A minibinder against a Kitasatospora RICIN domain-containing protein

The target is a RICIN domain-containing protein from Kitasatospora, or possibly one domain of it: MPLPLRSGPLRRLAALGTGAAAVGALLLTTAPPAAADRGSDFACDPVDYRIKSSAKPFPNELFLTVALSSWNHGSVIQYQWNAESNQKWKLCRKPLSNGTEQVVFRDTWRQWCLAVDRAGTANGVWLLTVGCDDNWVPDEQKFTLTKLANTNYVAIRAVHSGKWLAAEHYDSNGSQIVQSGAPDLYTLELA

The starting design is a minibinder of 63 residues: MTPEEFIKEVRKKGPVTVRIGYRPVSPDEINVLLTVRDFEKDIITIYEFDKDNNYKELQRIDQ

The binder lays four strands across a target surface of strands and loops. The site includes Thr146, Leu148, Tyr153, Trp164 and Tyr170, flanked by the loops at Ser54 to Pro57 and Gly181 to Leu185. All structures and binding effects here are computed estimates, untested by experiment. Each step makes substitutions in the baseline, the best binder so far.

The first step is Arg23Phe/Arg37Met. Arg23 lies against the target's Thr151 and Tyr153, while Arg37 hydrogen-bonds to the backbone of target Gly181 and touches Ala182. Predicted binding is essentially unchanged, so the baseline stays. Phe23 keeps the same neighbors, and Met37 retains Ala182 without the hydrogen bond. Either both swaps are tolerated or their effects cancel.

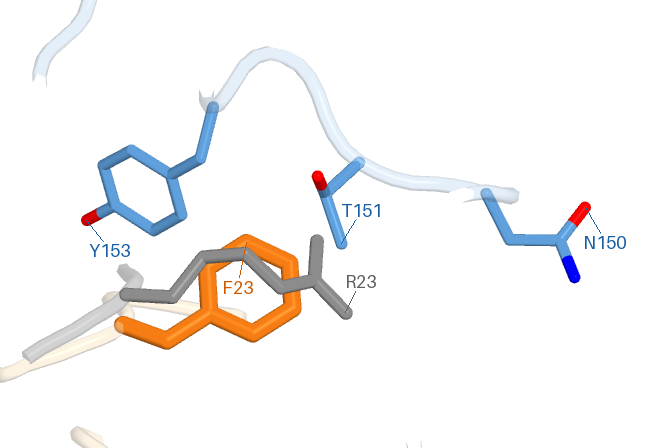
Arg23Phe beside target Asn150, Thr151 and Tyr153, with the old side chain gray, the new one orange and the target blue. Only one of the repeated predictions is pictured each time, with dashes for its possible hydrogen bonds; the text goes by what most predictions agree on, which may be fewer bonds.

Arg37Lys changes that same second-strand arginine at the target's Gly181 and Ala182. It is predicted to strengthen binding and joins the baseline. Lysine keeps both the charge and the interactions, so the contacts do not explain the gain, though a slimmer tip may fit the loop more easily.

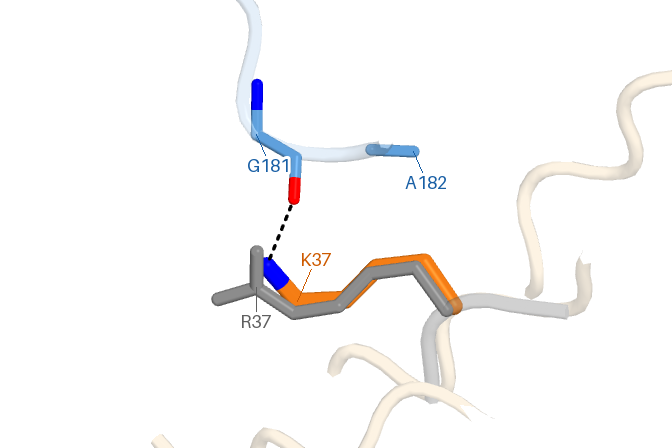
Arg37Lys with target Gly181 and Ala182.

Next comes Gln59Met in the fourth strand, where the glutamine now only grazes target Lys147, Leu148 and Ala149. This is predicted to weaken binding greatly and is dropped. Methionine settles against the target's Thr146, Leu148 and Trp164, but the binder's Arg19 loses its hydrogen bond to target Ala167 and its packing on Ala182 and Asp184. The local gain may come at the price of a shift elsewhere.

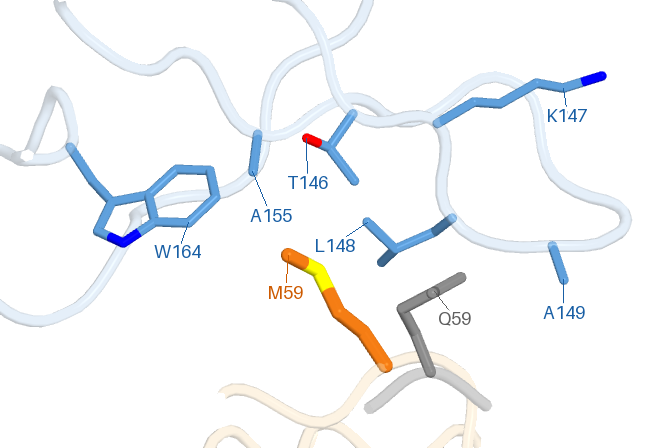
Gln59Met among target Thr146, Lys147, Leu148, Ala149, Ala155 and Trp164.

Asp62Glu lengthens a fourth-strand side chain that has no lasting contact with the target. Modeled binding stays about level, and the aspartate remains. Glutamate carries the same charge and finds no partner either.

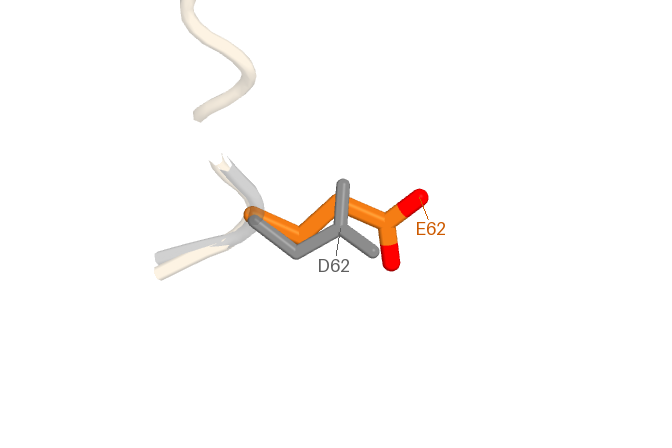
Asp62Glu, with no target residue near enough to draw.

Glu40Asp/Gln59Met pairs a loop position clear of the target with the glutamine skimming target Leu148. The pair is predicted to weaken binding and is set aside. Asp40 makes no contact, and Met59 again meets the target's Thr146 and Leu148. Meanwhile the binder's Arg19, Ile20 and Thr35 lose packing on target Ala182, Tyr170 and Pro183, respectively, which may outweigh the contacts gained.

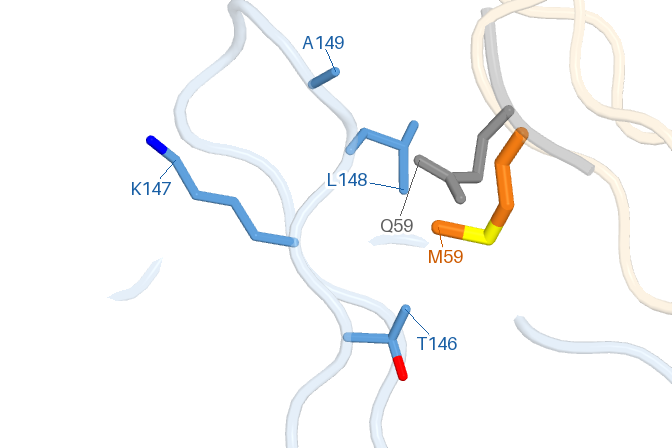
Gln59Met beside target Thr146, Lys147, Leu148 and Ala149.

In Gly21Pro/Ile44Arg/Leu58Phe, the glycine brushes target Ser54 and Tyr170, the isoleucine rests on Trp164 and Pro183, and the leucine lies on Leu148 and Thr151. The prediction is much weaker binding, and none is kept. No reliable bound arrangement emerges. Proline could distort the first strand, and arginine brings charge to a nonpolar patch, but the blame cannot be apportioned.

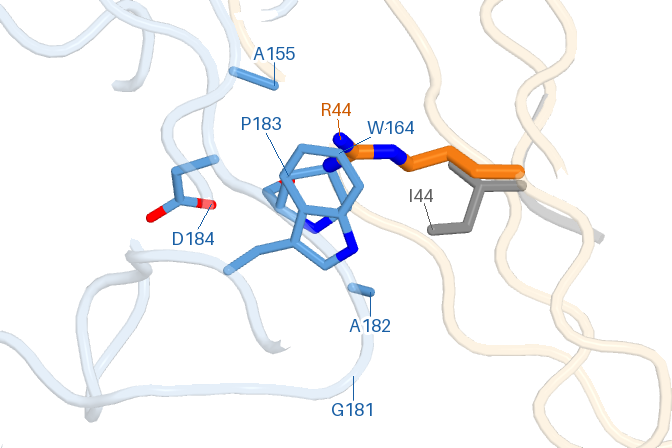
Ile44Arg overlaid on the earlier pose, near target Trp164 and the Gly181 to Asp184 loop.

The next step is Ile20Pro/Phe39Glu/Gln59Met. Ile20 packs against target Tyr170 and hydrogen-bonds to it through its own backbone, Phe39 sits in a loop off the interface, and Gln59 skims target Leu148. Together they are predicted to strengthen binding, and all three are carried forward. Pro20 stays on Tyr170, Glu39 touches nothing on the target, and Met59 lies on Thr146 and Leu148, although the binder's Leu58 loses its packing. Since Met59 fared badly in earlier variants, its context seems to matter. Proline may stiffen the first strand and glutamate may suit solvent better, but neither is tested separately.

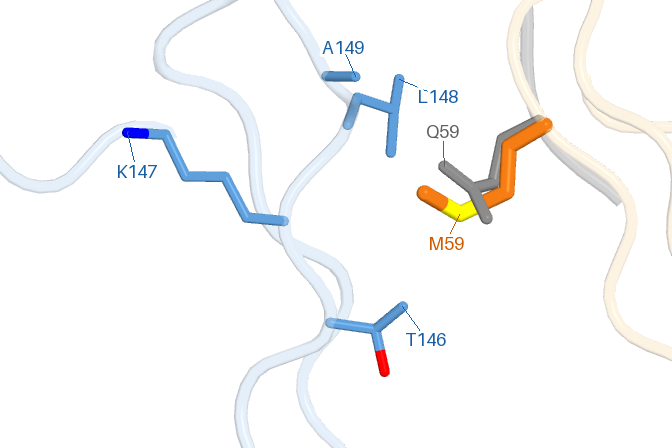
Gln59Met with the target's Thr146 to Ala149 stretch.

Lys37Asp reverses the charge of the side chain that reaches the target's Gly181 backbone and Ala182. Binding is predicted to weaken sharply, so lysine stays. Aspartate touches only Ala182, and the binder's Arg19 and Leu33 also lose packing along that loop. It is too short to replace lysine and cannot donate to a backbone carbonyl. Because uncharged methionine was tolerated in the first step, the negative charge, near target Asp184, may matter more than the missing bond.

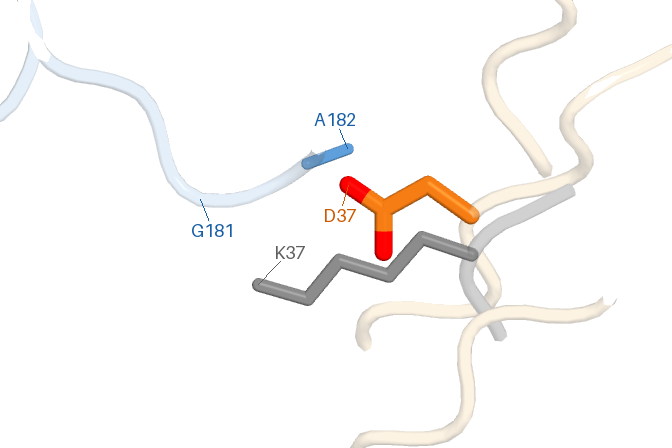
Lys37Asp against target Gly181 and Ala182.

Gly21Arg/Leu33Phe/Ile44Trp enlarges three residues: the glycine near target Ser54, the leucine on Tyr153 and Leu185, and the isoleucine on Trp164 and Pro183. The combination is predicted to weaken binding severely and is discarded. The model cannot place this binder with confidence, plausibly because the added bulk holds the sheet off the target.

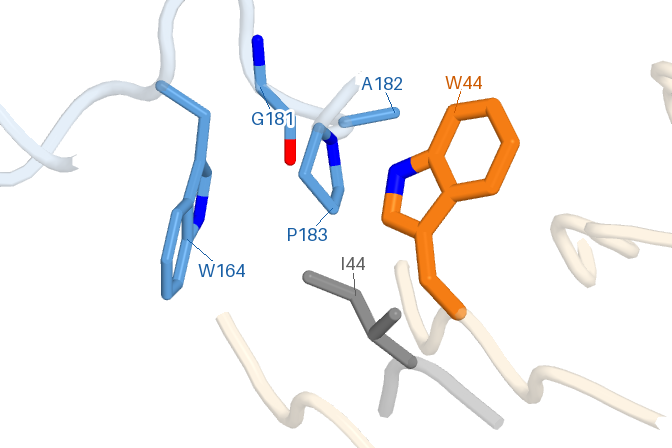
Ile44Trp near target Trp164, Gly181, Ala182 and Pro183.

Then comes Arg19Lys/Ile30Leu/Met59Val. Arg19 forms a salt bridge with target Asp184 and a hydrogen bond to the Ala167 backbone, Ile30 grazes Pro57, and Met59 covers Thr146 and Leu148. Weaker binding is predicted, leaving the baseline as it was. Lys19 keeps the salt bridge but bonds to the backbone of Ala182 instead, Leu30 packs on Pro57, and Val59 loses steady contact. Shorter reach at either 19 or 59 could be responsible.

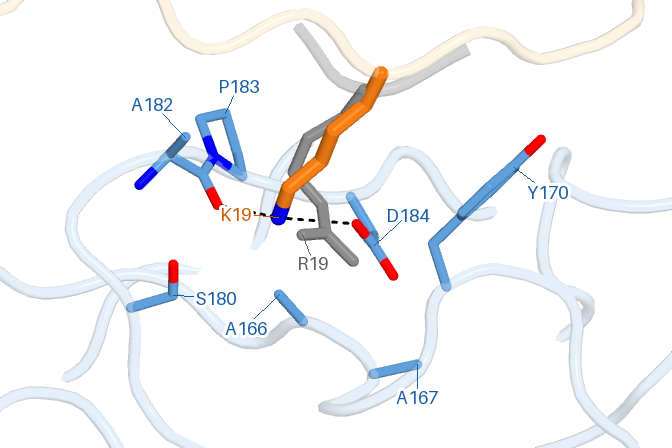
Arg19Lys amid target residues including Ala167, Tyr170, Ala182 and Asp184.

Lys8Glu/Ile46Ala changes a helix residue away from the interface and a third-strand isoleucine that touches target Leu148 and Leu185. This pair is predicted to strengthen binding and enters the baseline. Glu8 makes no contact, and Ala46 keeps only Leu148. The binder's Leu58 now packs on that same leucine and forms a backbone-to-backbone hydrogen bond with target Ala149, while Arg19 gives up some packing. The smaller side chain may let the fourth strand draw closer, although the charge reversal could also contribute.

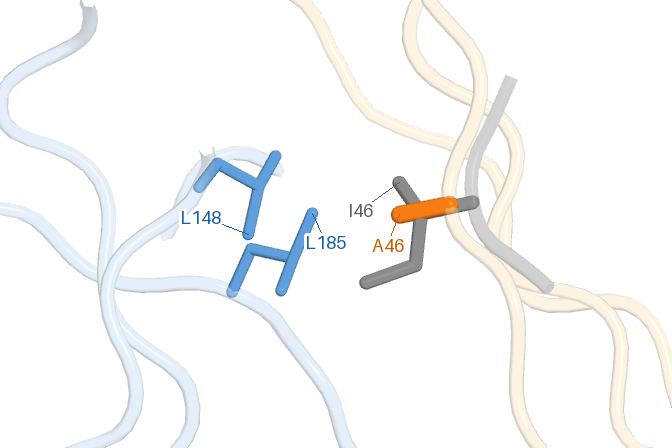
Ile46Ala with target Leu148 and Leu185.

Ile44Met/Ala46Met puts long, flexible side chains in place of the isoleucine on target Trp164 and Pro183 and the alanine on Leu148. A large loss of binding is predicted, and both are rejected. No dependable pose is found, which fits the idea that there is little spare room beneath the third strand.

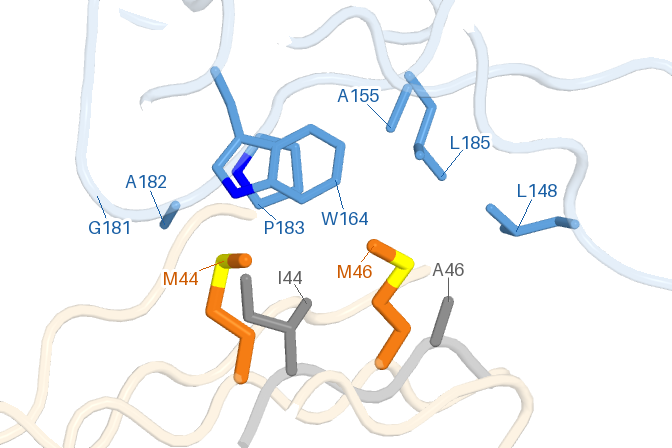
Ile44Met/Ala46Met facing target residues including Leu148, Trp164, Pro183 and Leu185.

Arg23Gln alters the residue lying along target Thr151 and Tyr153. On its own it is predicted to weaken binding markedly, so arginine is retained. Glutamine keeps Tyr153 but loses Thr151, and the binder's Met59 slips off target Ala155. Phenylalanine held both neighbors in the first step, suggesting that a broad side chain matters more here than positive charge.

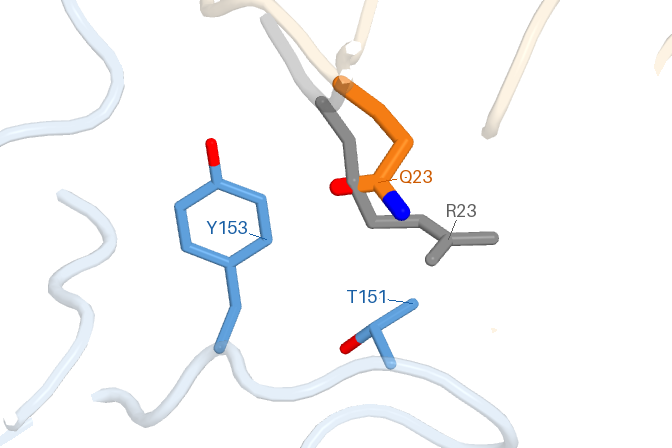
Arg23Gln beside target Thr151 and Tyr153.

Leu58Ile moves the branch point of the residue that packs on target Leu148 and pairs with the Ala149 backbone. The change is predicted to weaken binding and is not adopted. Isoleucine preserves both interactions, but the binder's Ala46 loses target Leu148 and Met59 loses Ala155. Branching next to the backbone may nudge the surrounding residues out of place.

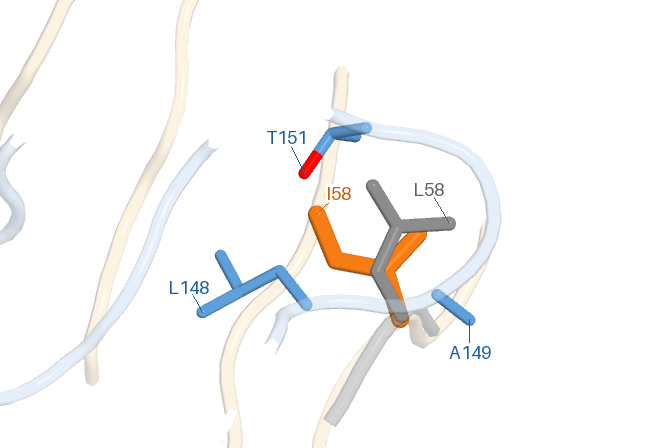
Leu58Ile with target Leu148, Ala149 and Thr151.

In Tyr22Ser/Thr35Ile/Leu58Glu, the tyrosine lies on target Ala55 and Pro57, with backbone hydrogen bonds to Ser54 and Tyr153. The threonine touches target Pro183, and the leucine sits at Leu148 and Ala149. Predicted binding falls steeply, and the baseline stands. The binder has no convincing placement. Removing an aromatic ring and setting a carboxylate against leucine are both plausible causes.

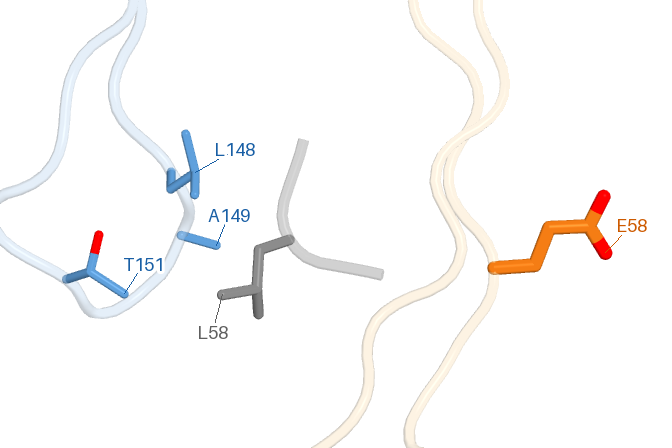
Leu58Glu superposed on the earlier pose, with target Leu148, Ala149 and Thr151.

Tyr22His/Lys37Val/Ile61Ala changes that same tyrosine, the lysine at target Gly181 and Ala182, and an isoleucine spanning Thr146 and Trp164. These substitutions are predicted to weaken binding and are left behind. His22 keeps the backbone bonds and adds hydrogen bonds to the target's Ser54 and Ala55, but no longer packs on Ala55. Val37 loses Gly181, and Ala61 loses Thr146. The new polar contacts apparently do not repay what the smaller side chains give up.

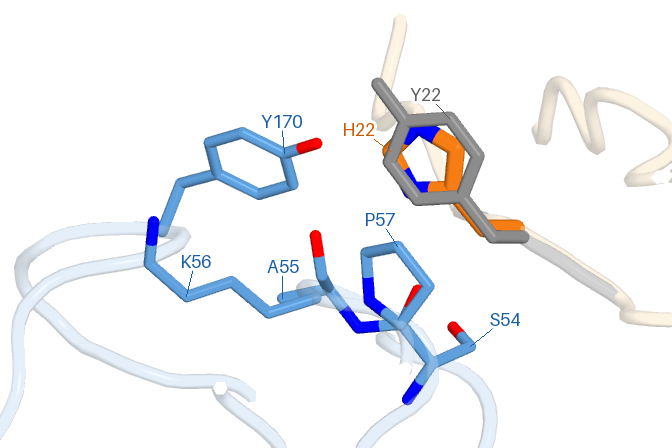
Tyr22His beside the target's Ser54 to Pro57 loop and Tyr170.

Arg19Lys/Lys37Tyr/Ile44Val replaces the arginine linking target Ala167 and Asp184, the lysine bonded to Gly181, and the isoleucine on Trp164 and Pro183. The estimate is weaker binding, so the baseline holds. Lys19 again keeps the salt bridge while trading Ala167 for Ala182. Tyr37 packs on the loop without a hydrogen bond, and Val44 falls short of Trp164. Any of these losses could account for the result.

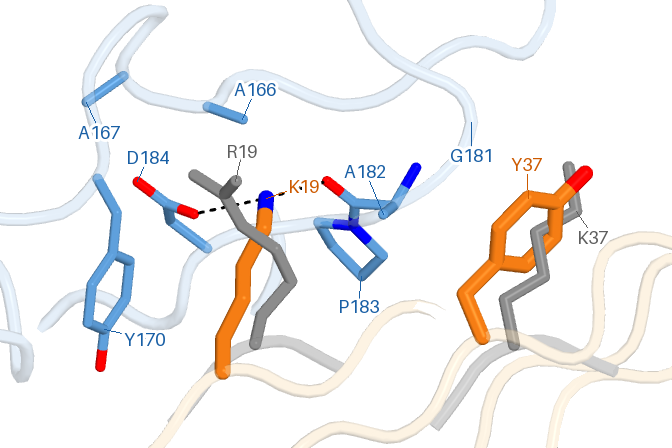
Arg19Lys/Lys37Tyr with target residues including Ala167, Tyr170, Gly181, Ala182 and Asp184.

The best design overall carries Lys8Glu/Ile20Pro/Arg37Lys/Phe39Glu/Ile46Ala/Gln59Met. Its interface is modeled with confidence, and it is predicted to bind far more strongly than the starting design. Its sequence is: MTPEEFIEEVRKKGPVTVRPGYRPVSPDEINVLLTVKDEEKDIITAYEFDKDNNYKELMRIDQ

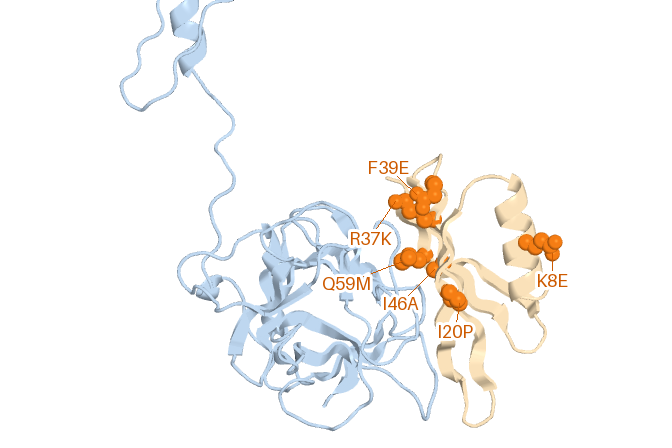
The whole final complex, with the target pale blue, the binder pale orange and the side chains that differ from the start as orange spheres.

The predictions favor a closely fitted sheet with a nonpolar middle and polar anchors around it. On the binder's first strand, they favor arginine at 19 to reach both Ala167 and Asp184 of the target, proline at 20 against Tyr170, tyrosine at 22 on the Ser54 loop, and a broad side chain at 23 across Thr151 and Tyr153. Lysine is the preferred residue at 37, bonding to the target's Gly181 backbone.

In the middle, the favored binder has Leu33 on target Tyr153 and Leu185, Thr35 on Pro183, and Ile44 and Ile61 on Trp164. Around target Leu148 it has a small Ala46, Leu58 and a long Met59, the last favored only alongside other changes. The clearest things to avoid are aspartate at 37, glutamine at 23 and isoleucine at 58, each tested alone. Added bulk or charge at 44, and replacement of Gly21, also look unfavorable, though that evidence comes only from combined substitutions.